The starting design was a nanobody modelled against a saccharopine dehydrogenase NADP binding domain-containing protein from Araneoidea, with all three CDR loops touching the target.

Target sequence: MREFDIIIFGASGLTGRYAIEELSHCVNKPPGIKWAIAGRNIEKLKSALTSVQEYLPQGIDIRNIPIIKADTQDPSSVHKMCKRTRLLLNCVGPIFHSDFDSKMMYDDVIK

Starting nanobody: EVQLVESGGGLVQAGGSLRLSCAASGSDNIPLLMGWYRQAPGKQRVVVASIVLNSFTSYSNSVKGRFTISRDNAKNTVYLQMNSLKPEDTAVYYCWLIYNGEPDYWGQGTQVTVSS

Predicted structure:
């Protein structure tokens, strides 16, 4: 059983911020979504959460969403990230995969 | 429990079009992904198209520009518009859904046959 339902990879960019905002509206709705954001720059990822937080209704708080460091220049970081989630939303391209294809997630991110 | 009802398959001549539908019922959960696999005779199932959340679409290279995935949240339905069909598109097409906190769900499949 994977730790997360979905990880948003490359989450500090424009597409990633849209994905963060969309998921944020779902986090308090039962059953909740287990999710994280990922990328190479932790501080930009924190900034993305803070920025999106300003547009969210009261009662939704995303400041404690897990942040995962993963960098295509460090293939083992990408591999570890892909094993932790059922879906990967790759925000540097529209590529994602189910949990039984974790090797395919890795191959798509690295290529 | 989740039930998936696929429709829209059939026999079509090359260059023609079909629209597949898959209606989901039985869960108030949020579908993270709605999509389509296909399986050609003697081959493994491969991803054709998917939509994550409401708008994050992905397509296999063999169908880009010809197929369009979309969803209707009010009906809990995912569609695959298939244009410019080729004999190589002949397969059983399976609808597939991922909900948070639940196993993946697949449909029973609908046959698409494209004649030359």
């Amino acid at each position: 059983m994977r730790e997360f339902d979905i990880i948003i990879f490359g989450a500090s960019g424009l597409t990633g911020r849209y994905a963060i905002e969309e998921l944020s509206h779902c986090v308090n709705k039962p059953p909740g979504i287990k999710w994280a954001i990922a990328g190479r720059n932790i501080e930009k990822l924190k900034s993305a959460l803070t920025s999106v937080q300003e547009y969210l209704p009261q009662g939704i708080d995303i400041r404690n969403i897990p942040i995962i460091k993963a960098d295509t220049q460090d293939p083992s970081s990408v591999h570890k990230m892909c094993k932790r989630t059922r879906l990967l939303l790759n925000c540097v391209g529209p590529i994602f995969h189910s949990d039984f294809d974790s090797k395919m997630m890795y191959d798509d991110v690295i290529k | 429990e989740v039930q998936l009802v696929e429709s829209g398959g059939g026999l079509v001549q090359a260059g023609g079009s079909l629209r597949l539908s898959c209606a989901a019922s039985g869960s108030d959960n949020i579908p993270l992904l709605m999509g389509w696999y296909r399986q050609a005779p003697g081959k493994q199932r491969v991803v054709v198209a998917s939509i994550v959340l409401n708008s994050f679409t992905s397509y296999s290279n063999s169908v880009k520009g010809r197929f369009t995935i979309s969803r209707d949240n009010a009906k809990n339905t995912v569609y695959l518009q298939m244009n410019s069909l080729k004999p190589e598109d002949t397969a059983v097409y399976y609808c597939w859904l991922i909900y948070n906190g639940e196993p993946d769900y697949w449909g029973q499949g609908t046959q698409v046959t494209v004649s030359s």

Numbering is sequential along each chain, not by an antibody scheme. Structures and outcomes alike were computed, not measured, with each effect judged by comparing predicted interfaces.

In CDR1, N29, I30 and L32 lay against a patch formed by target D5, C26, K29, P31 and I33, while L33 rested on target L87. In CDR2, L53, N54 and F56 met the target helix bearing A19, E22 and L23, and S58 touched target F96. CDR3 gripped target R86 through the backbones of Y99 and E102 and a salt bridge from D104, while N100 hydrogen-bonded to the backbone of target P31 and G32. Framework Y37 leaned on target F100.

Each mutant was built on the template, meaning the best design so far, and compared with it. Replacements always refer to the nanobody.

L53→E + I98→L + G101→F underperformed badly in silico, yielding no reliable pose. L53 had packed against target E22 and L23, so a glutamate there may have been repelled by E22. A bulky ring at position 101, beside target D5 and R86, was another possible cause.

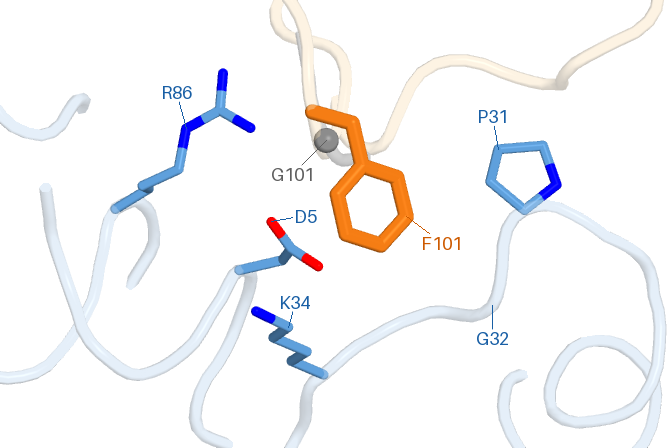
G101→F laid onto the template's pose near target D5 and R86, with the old side chain gray, the new one orange and target residues blue. Only one of the repeated predictions is pictured each time, with dashes for its possible hydrogen bonds; the discussion ignores those that don't recur across predictions.

N29→D + N100→G left predicted affinity essentially unchanged, and the template was retained. Both positions now only grazed the loop around target P31, and glycine gave up the asparagine's hydrogen bonds. In the shifted pose, L32 reached target I6, perhaps offsetting the losses.

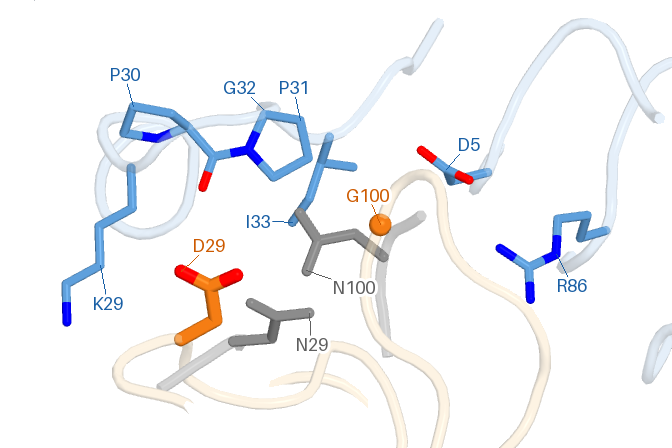
N100→G and N29→D beside target K29, P30, P31, G32 and I33.

With S50→I + F56→N + I98→N, the modelled interface deteriorated sharply and no dependable pose emerged. F56 had covered target A19 and L89, a nonpolar surface that a small amide would probably serve poorly, although the other replacements may have contributed.

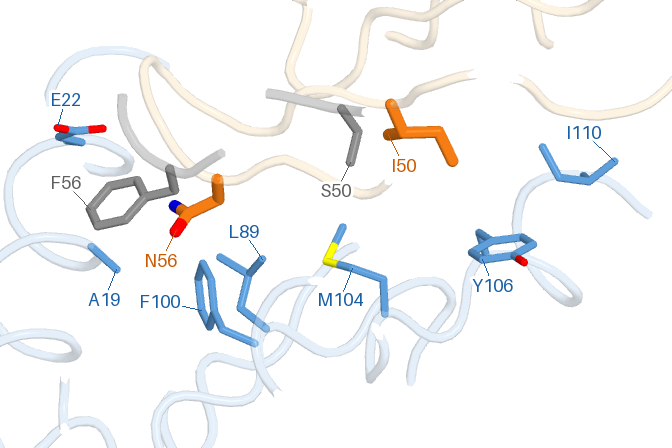
F56→N and S50→I with target A19, E22, L89 and F100.

T57→Y + N100→E was predicted to bind more weakly. Position 57 made no lasting contact before or after. E100 lay against target G32 and I33 without the former hydrogen bonds, plausibly because a carboxylate cannot donate to backbone carbonyls.

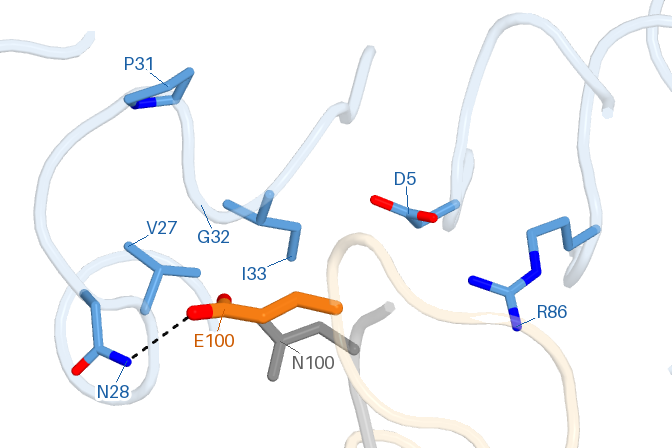
N100→E beside target P31, G32 and I33.

For I30→L + L32→F, predicted affinity fell. F32 added a contact with target L87, but L30 no longer held target C26 and K29, and N54 lost a hydrogen bond to target E22. The reshaped side chains may have nudged CDR1 out of place.

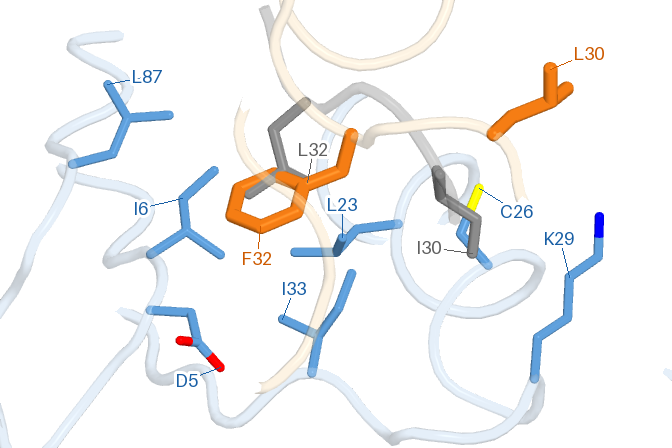
L32→F and I30→L among target D5, C26, K29, I33 and L87.

N54→R + E102→Q performed on a par with the template in silico and was not adopted. R54 kept the backbone hydrogen bond to target E22, and Q102 kept the one to target R86. Such bonds need no particular side chain, which may explain the tolerance.

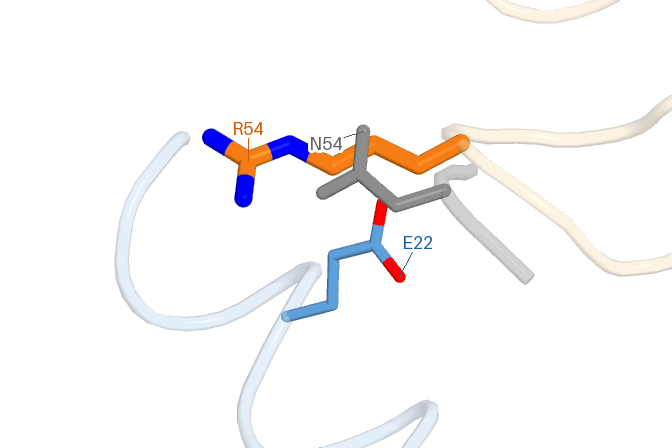
N54→R next to target E22.

P31→V + I98→R also left the modelled interface about level, so the template stood. Nanobody position 31 stayed clear of the target. R98 hydrogen-bonded to the backbone of target R86 but brought two positive charges together, and the effects may have cancelled.

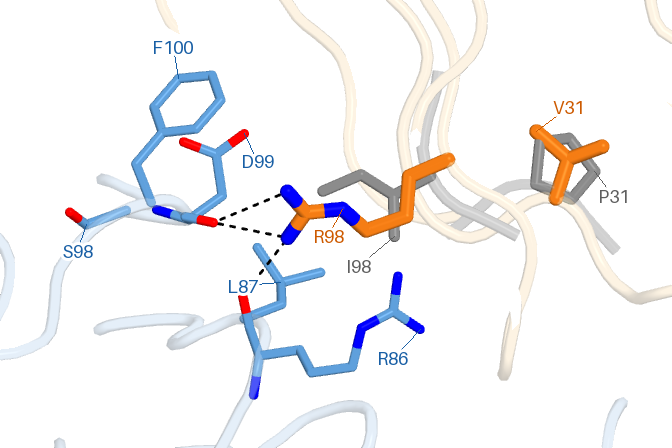
I98→R and P31→V, with target R86, L87, D99 and F100.

V52→W + T57→L was predicted to bind far more weakly, with no trustworthy pose. V52 had only brushed target I6, and T57 had made no stable contact. Tryptophan may have been too large for the space over the target's strands.

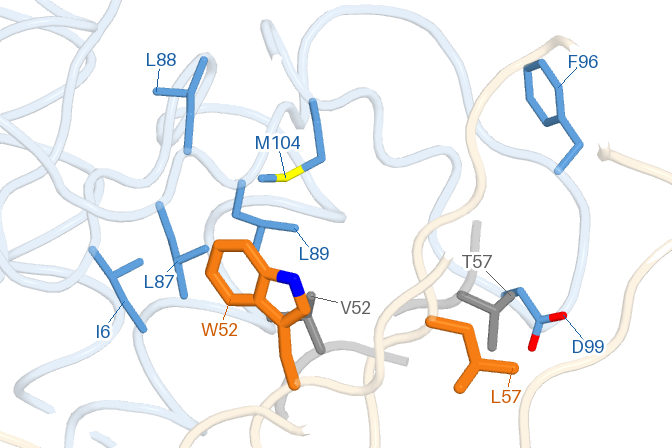
V52→W and T57→L, with target I6, L87, L89 and F96.

After L53→I + I98→T, predicted affinity fell steeply and the model could not place the nanobody convincingly. Isoleucine branches closer to the backbone than leucine and may have fitted poorly against target E22 and L23. The polar threonine near target L87 could equally have been responsible.

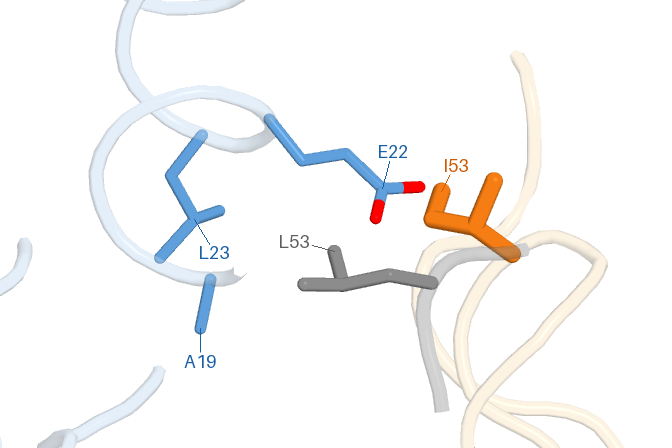
L53→I laid onto the template's pose beside target A19, E22 and L23.

L32→Y + P103→D underperformed by a wide margin in silico, leaving the pose uncertain. L32 had nestled against target D5 and I33, while P103 had skimmed target R86. Together with the earlier phenylalanine, this suggested that position 32 had little room for a ring.

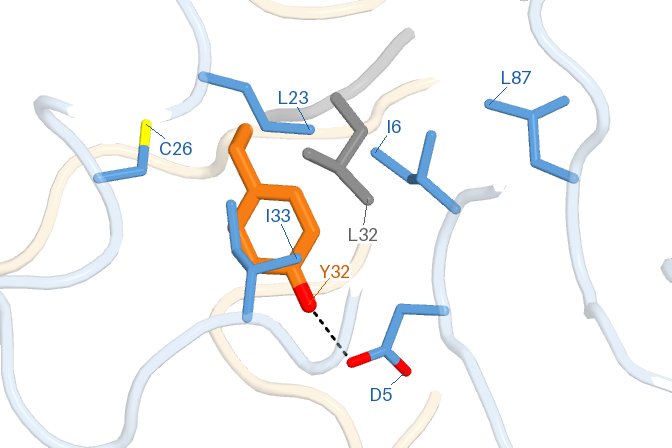
L32→Y among target D5, I6, I33 and L87.

The modelled interface of L33→S + N100→R + D104→Y deteriorated. S33 still touched target L87, and R100 hydrogen-bonded to the backbone of target P30 and P31. Y104, however, traded the salt bridge with target R86 for packing on target D108 and V109, possibly a poor exchange.

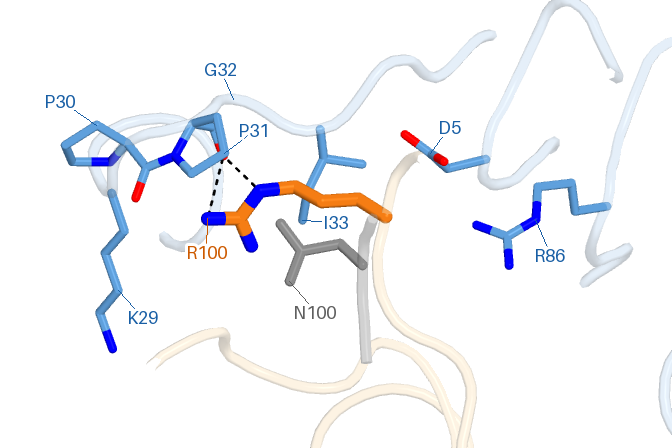
N100→R beside target P30, P31, G32 and I33.

L33→W + L53→I was predicted to bind much more weakly and had no credible pose. Tryptophan may have crowded target L87, where L33 had rested. This was also another failure involving leucine 53, though that position was never changed alone.

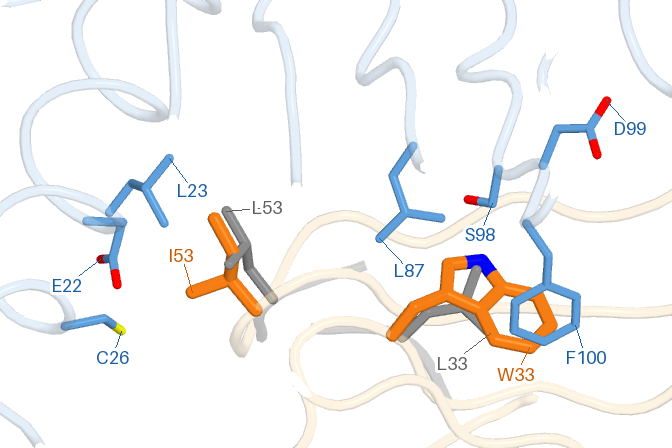
L53→I and L33→W, with target E22, L23, L87 and F100.

S50→G + V52→P + N100→Y underperformed severely in silico, and its placement was unresolved. S50 and V52 had offered little contact, so glycine and proline may have disturbed the shape of CDR2. Tyrosine may also have been too bulky for the loop at target P31.

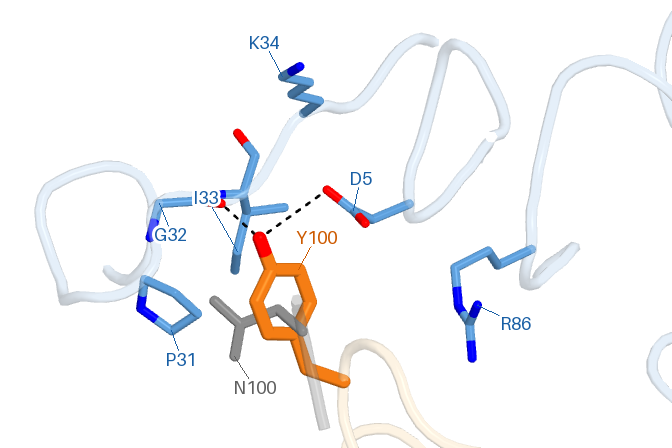
N100→Y near target P31, G32 and I33.

With N54→K + Y99→L, predicted affinity rose, and this mutant became the template. Both positions kept their backbone hydrogen bonds, to target E22 and R86 respectively. The pose shifted, S55 gained a hydrogen bond to target E22, and Y37 left target F100. Lysine may have suited the nearby acid, but arginine had brought no gain in its own pairing, so the cause remained unclear.

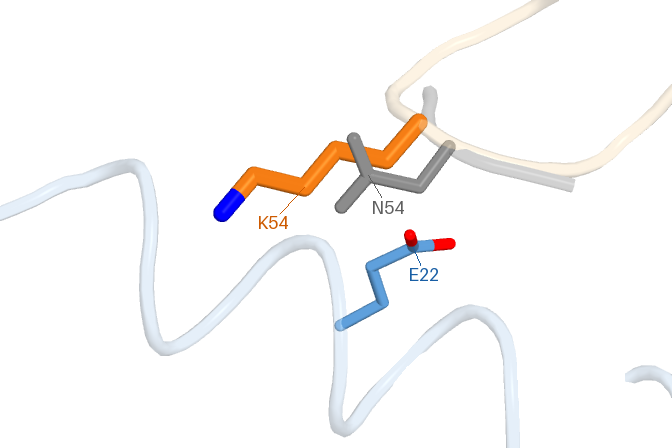
N54→K next to target E22.

N29→W + V52→L + P103→D underperformed the new template in silico. W29 spread over target P30 and P31, and L52 reached target I6 and F96 while leaving L87. D103 still only skimmed target R86. L99 lost its backbone bond to that arginine as G101 gained one, suggesting that the added bulk had displaced the loops.

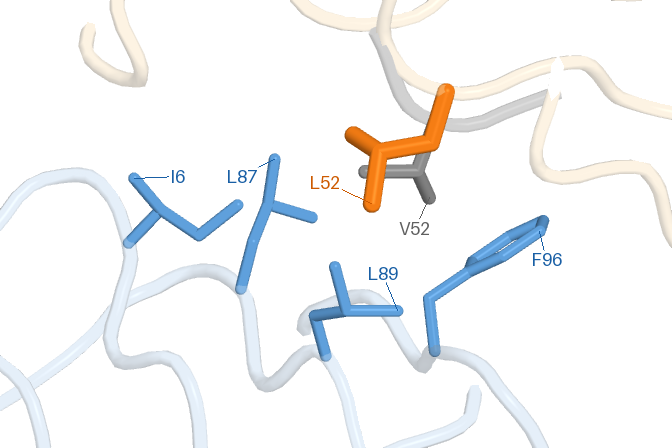
V52→L among target I6, L87, L89 and F96.

S58→R + W96→K + N100→V was predicted to bind more tightly and took over as the template. R58 lay against target F96, which serine had by then ceased to touch, while K96 made no consistent contact. V100 exchanged a hydrogen bond to target G32 for packing on both P31 and I33. Better nonpolar coverage was a plausible reason, though no replacement was isolated.

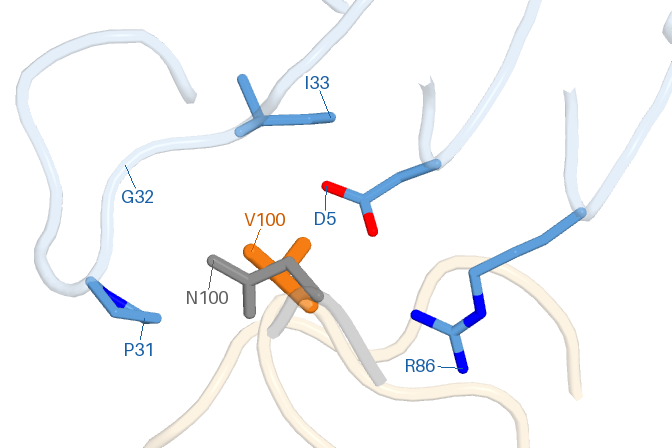
N100→V beside target P31, G32 and I33.

V100→I + D104→P lowered predicted affinity. I100 touched the same target residues as valine, whereas P104 abandoned the salt bridge with target R86 and settled on target F100. Losing that charge pair was the likelier cause, as with the earlier tyrosine.

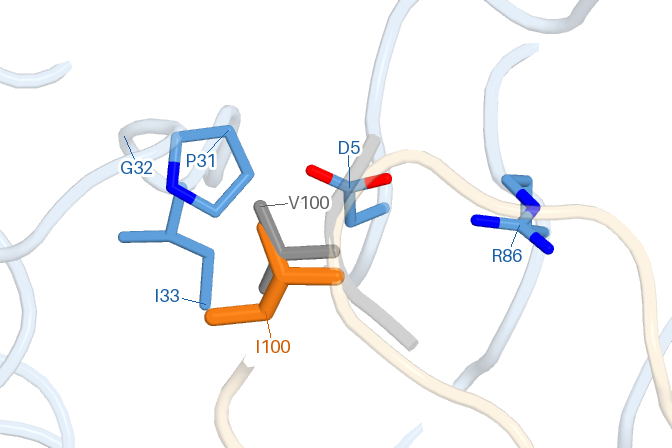
V100→I beside target P31, G32 and I33.

With P31→I + I98→L, the modelled interface improved, and both replacements entered the template. Nanobody I31 stayed off the target, but L98 packed against target R86 and F100, where isoleucine had merely grazed R86. L32 also gained target I6. Leucine probably filled its site better, although removing proline may have relaxed CDR1. I98→L had also appeared in the first mutant, so that failure probably reflected its companions or the earlier template.

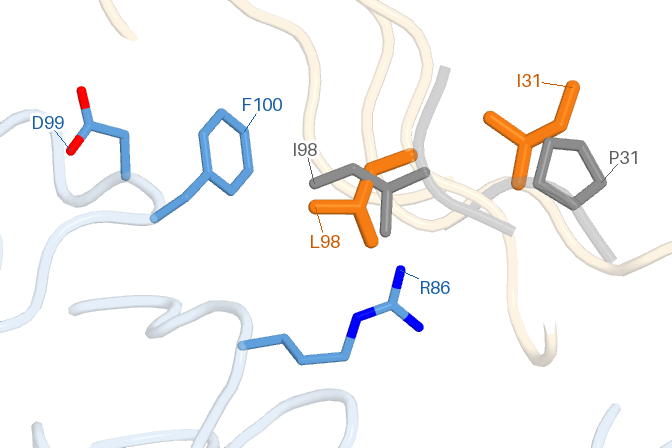
I98→L and P31→I, with target R86, D99 and F100.

N29→S + Y59→F + K96→W was predicted to bind more weakly. F59 gained a backbone hydrogen bond to target H97, but S29 loosened its hold on target P31. K96 had come to rest on target F100, and tryptophan lost that contact. Hydrogen bonds from Y37 to target D99 and from S50 to target H97 also disappeared, and these losses seemingly outweighed the gain.

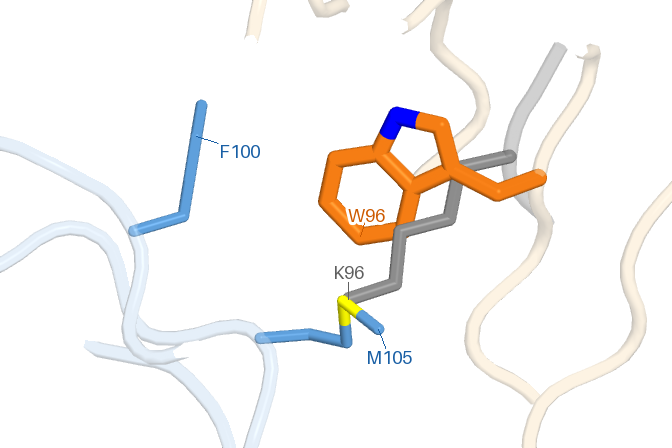
K96→W near target F100 and M105.

The best design therefore carried P31→I + N54→K + S58→R + W96→K + I98→L + Y99→L + N100→V. Its interface was confidently modelled, and it was predicted to bind far more tightly than the starting nanobody.

Final nanobody: EVQLVESGGGLVQAGGSLRLSCAASGSDNIILLMGWYRQAPGKQRVVVASIVLKSFTRYSNSVKGRFTISRDNAKNTVYLQMNSLKPEDTAVYYCKLLLVGEPDYWGQGTQVTVSS

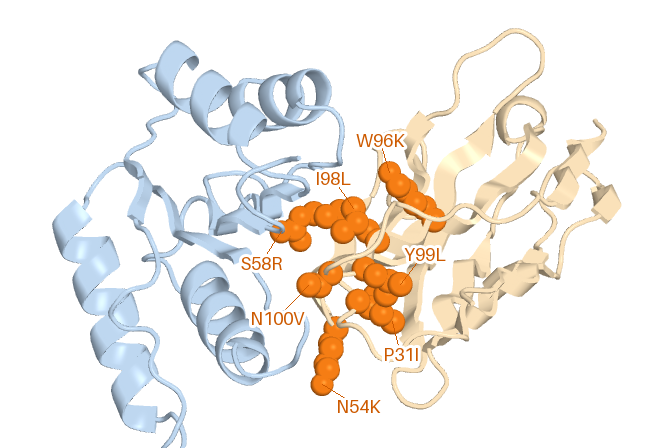
The whole final complex, with the target pale blue, the nanobody pale orange and side chains that differ from the start as orange spheres.

The predictions favored moderately sized nonpolar side chains across much of this target: I30 on target C26, L32 on target D5 and I6, L33 and V52 on target L87, L53 on target E22 and L23, L98 on target R86 and F100, and V100 on target P31 and I33. An aromatic ring was at home at position 56, covering target T15, Y18, A19 and L89.

Polar anchors completed the favored arrangement. Target R86 took a salt bridge from D104 and backbone bonds from positions 99 and 102, and target E22 took a backbone bond from position 54. These backbone-bonded positions tolerated different side chains. Long basic residues suited positions 58 and 96, with R58 bonding to the backbone of target N90 and lying along target I95 to H97, and K96 resting on target F100. Y37 and S50 supplied hydrogen bonds to target D99 and H97.

The predictions disfavored mutants that put rings at position 32, changed L33, V52, L53 or F56, placed charged or aromatic residues at position 100, or gave up the acid at 104. Because replacements always came in groups, these preferences remained inferences, best supported where several mutants agreed.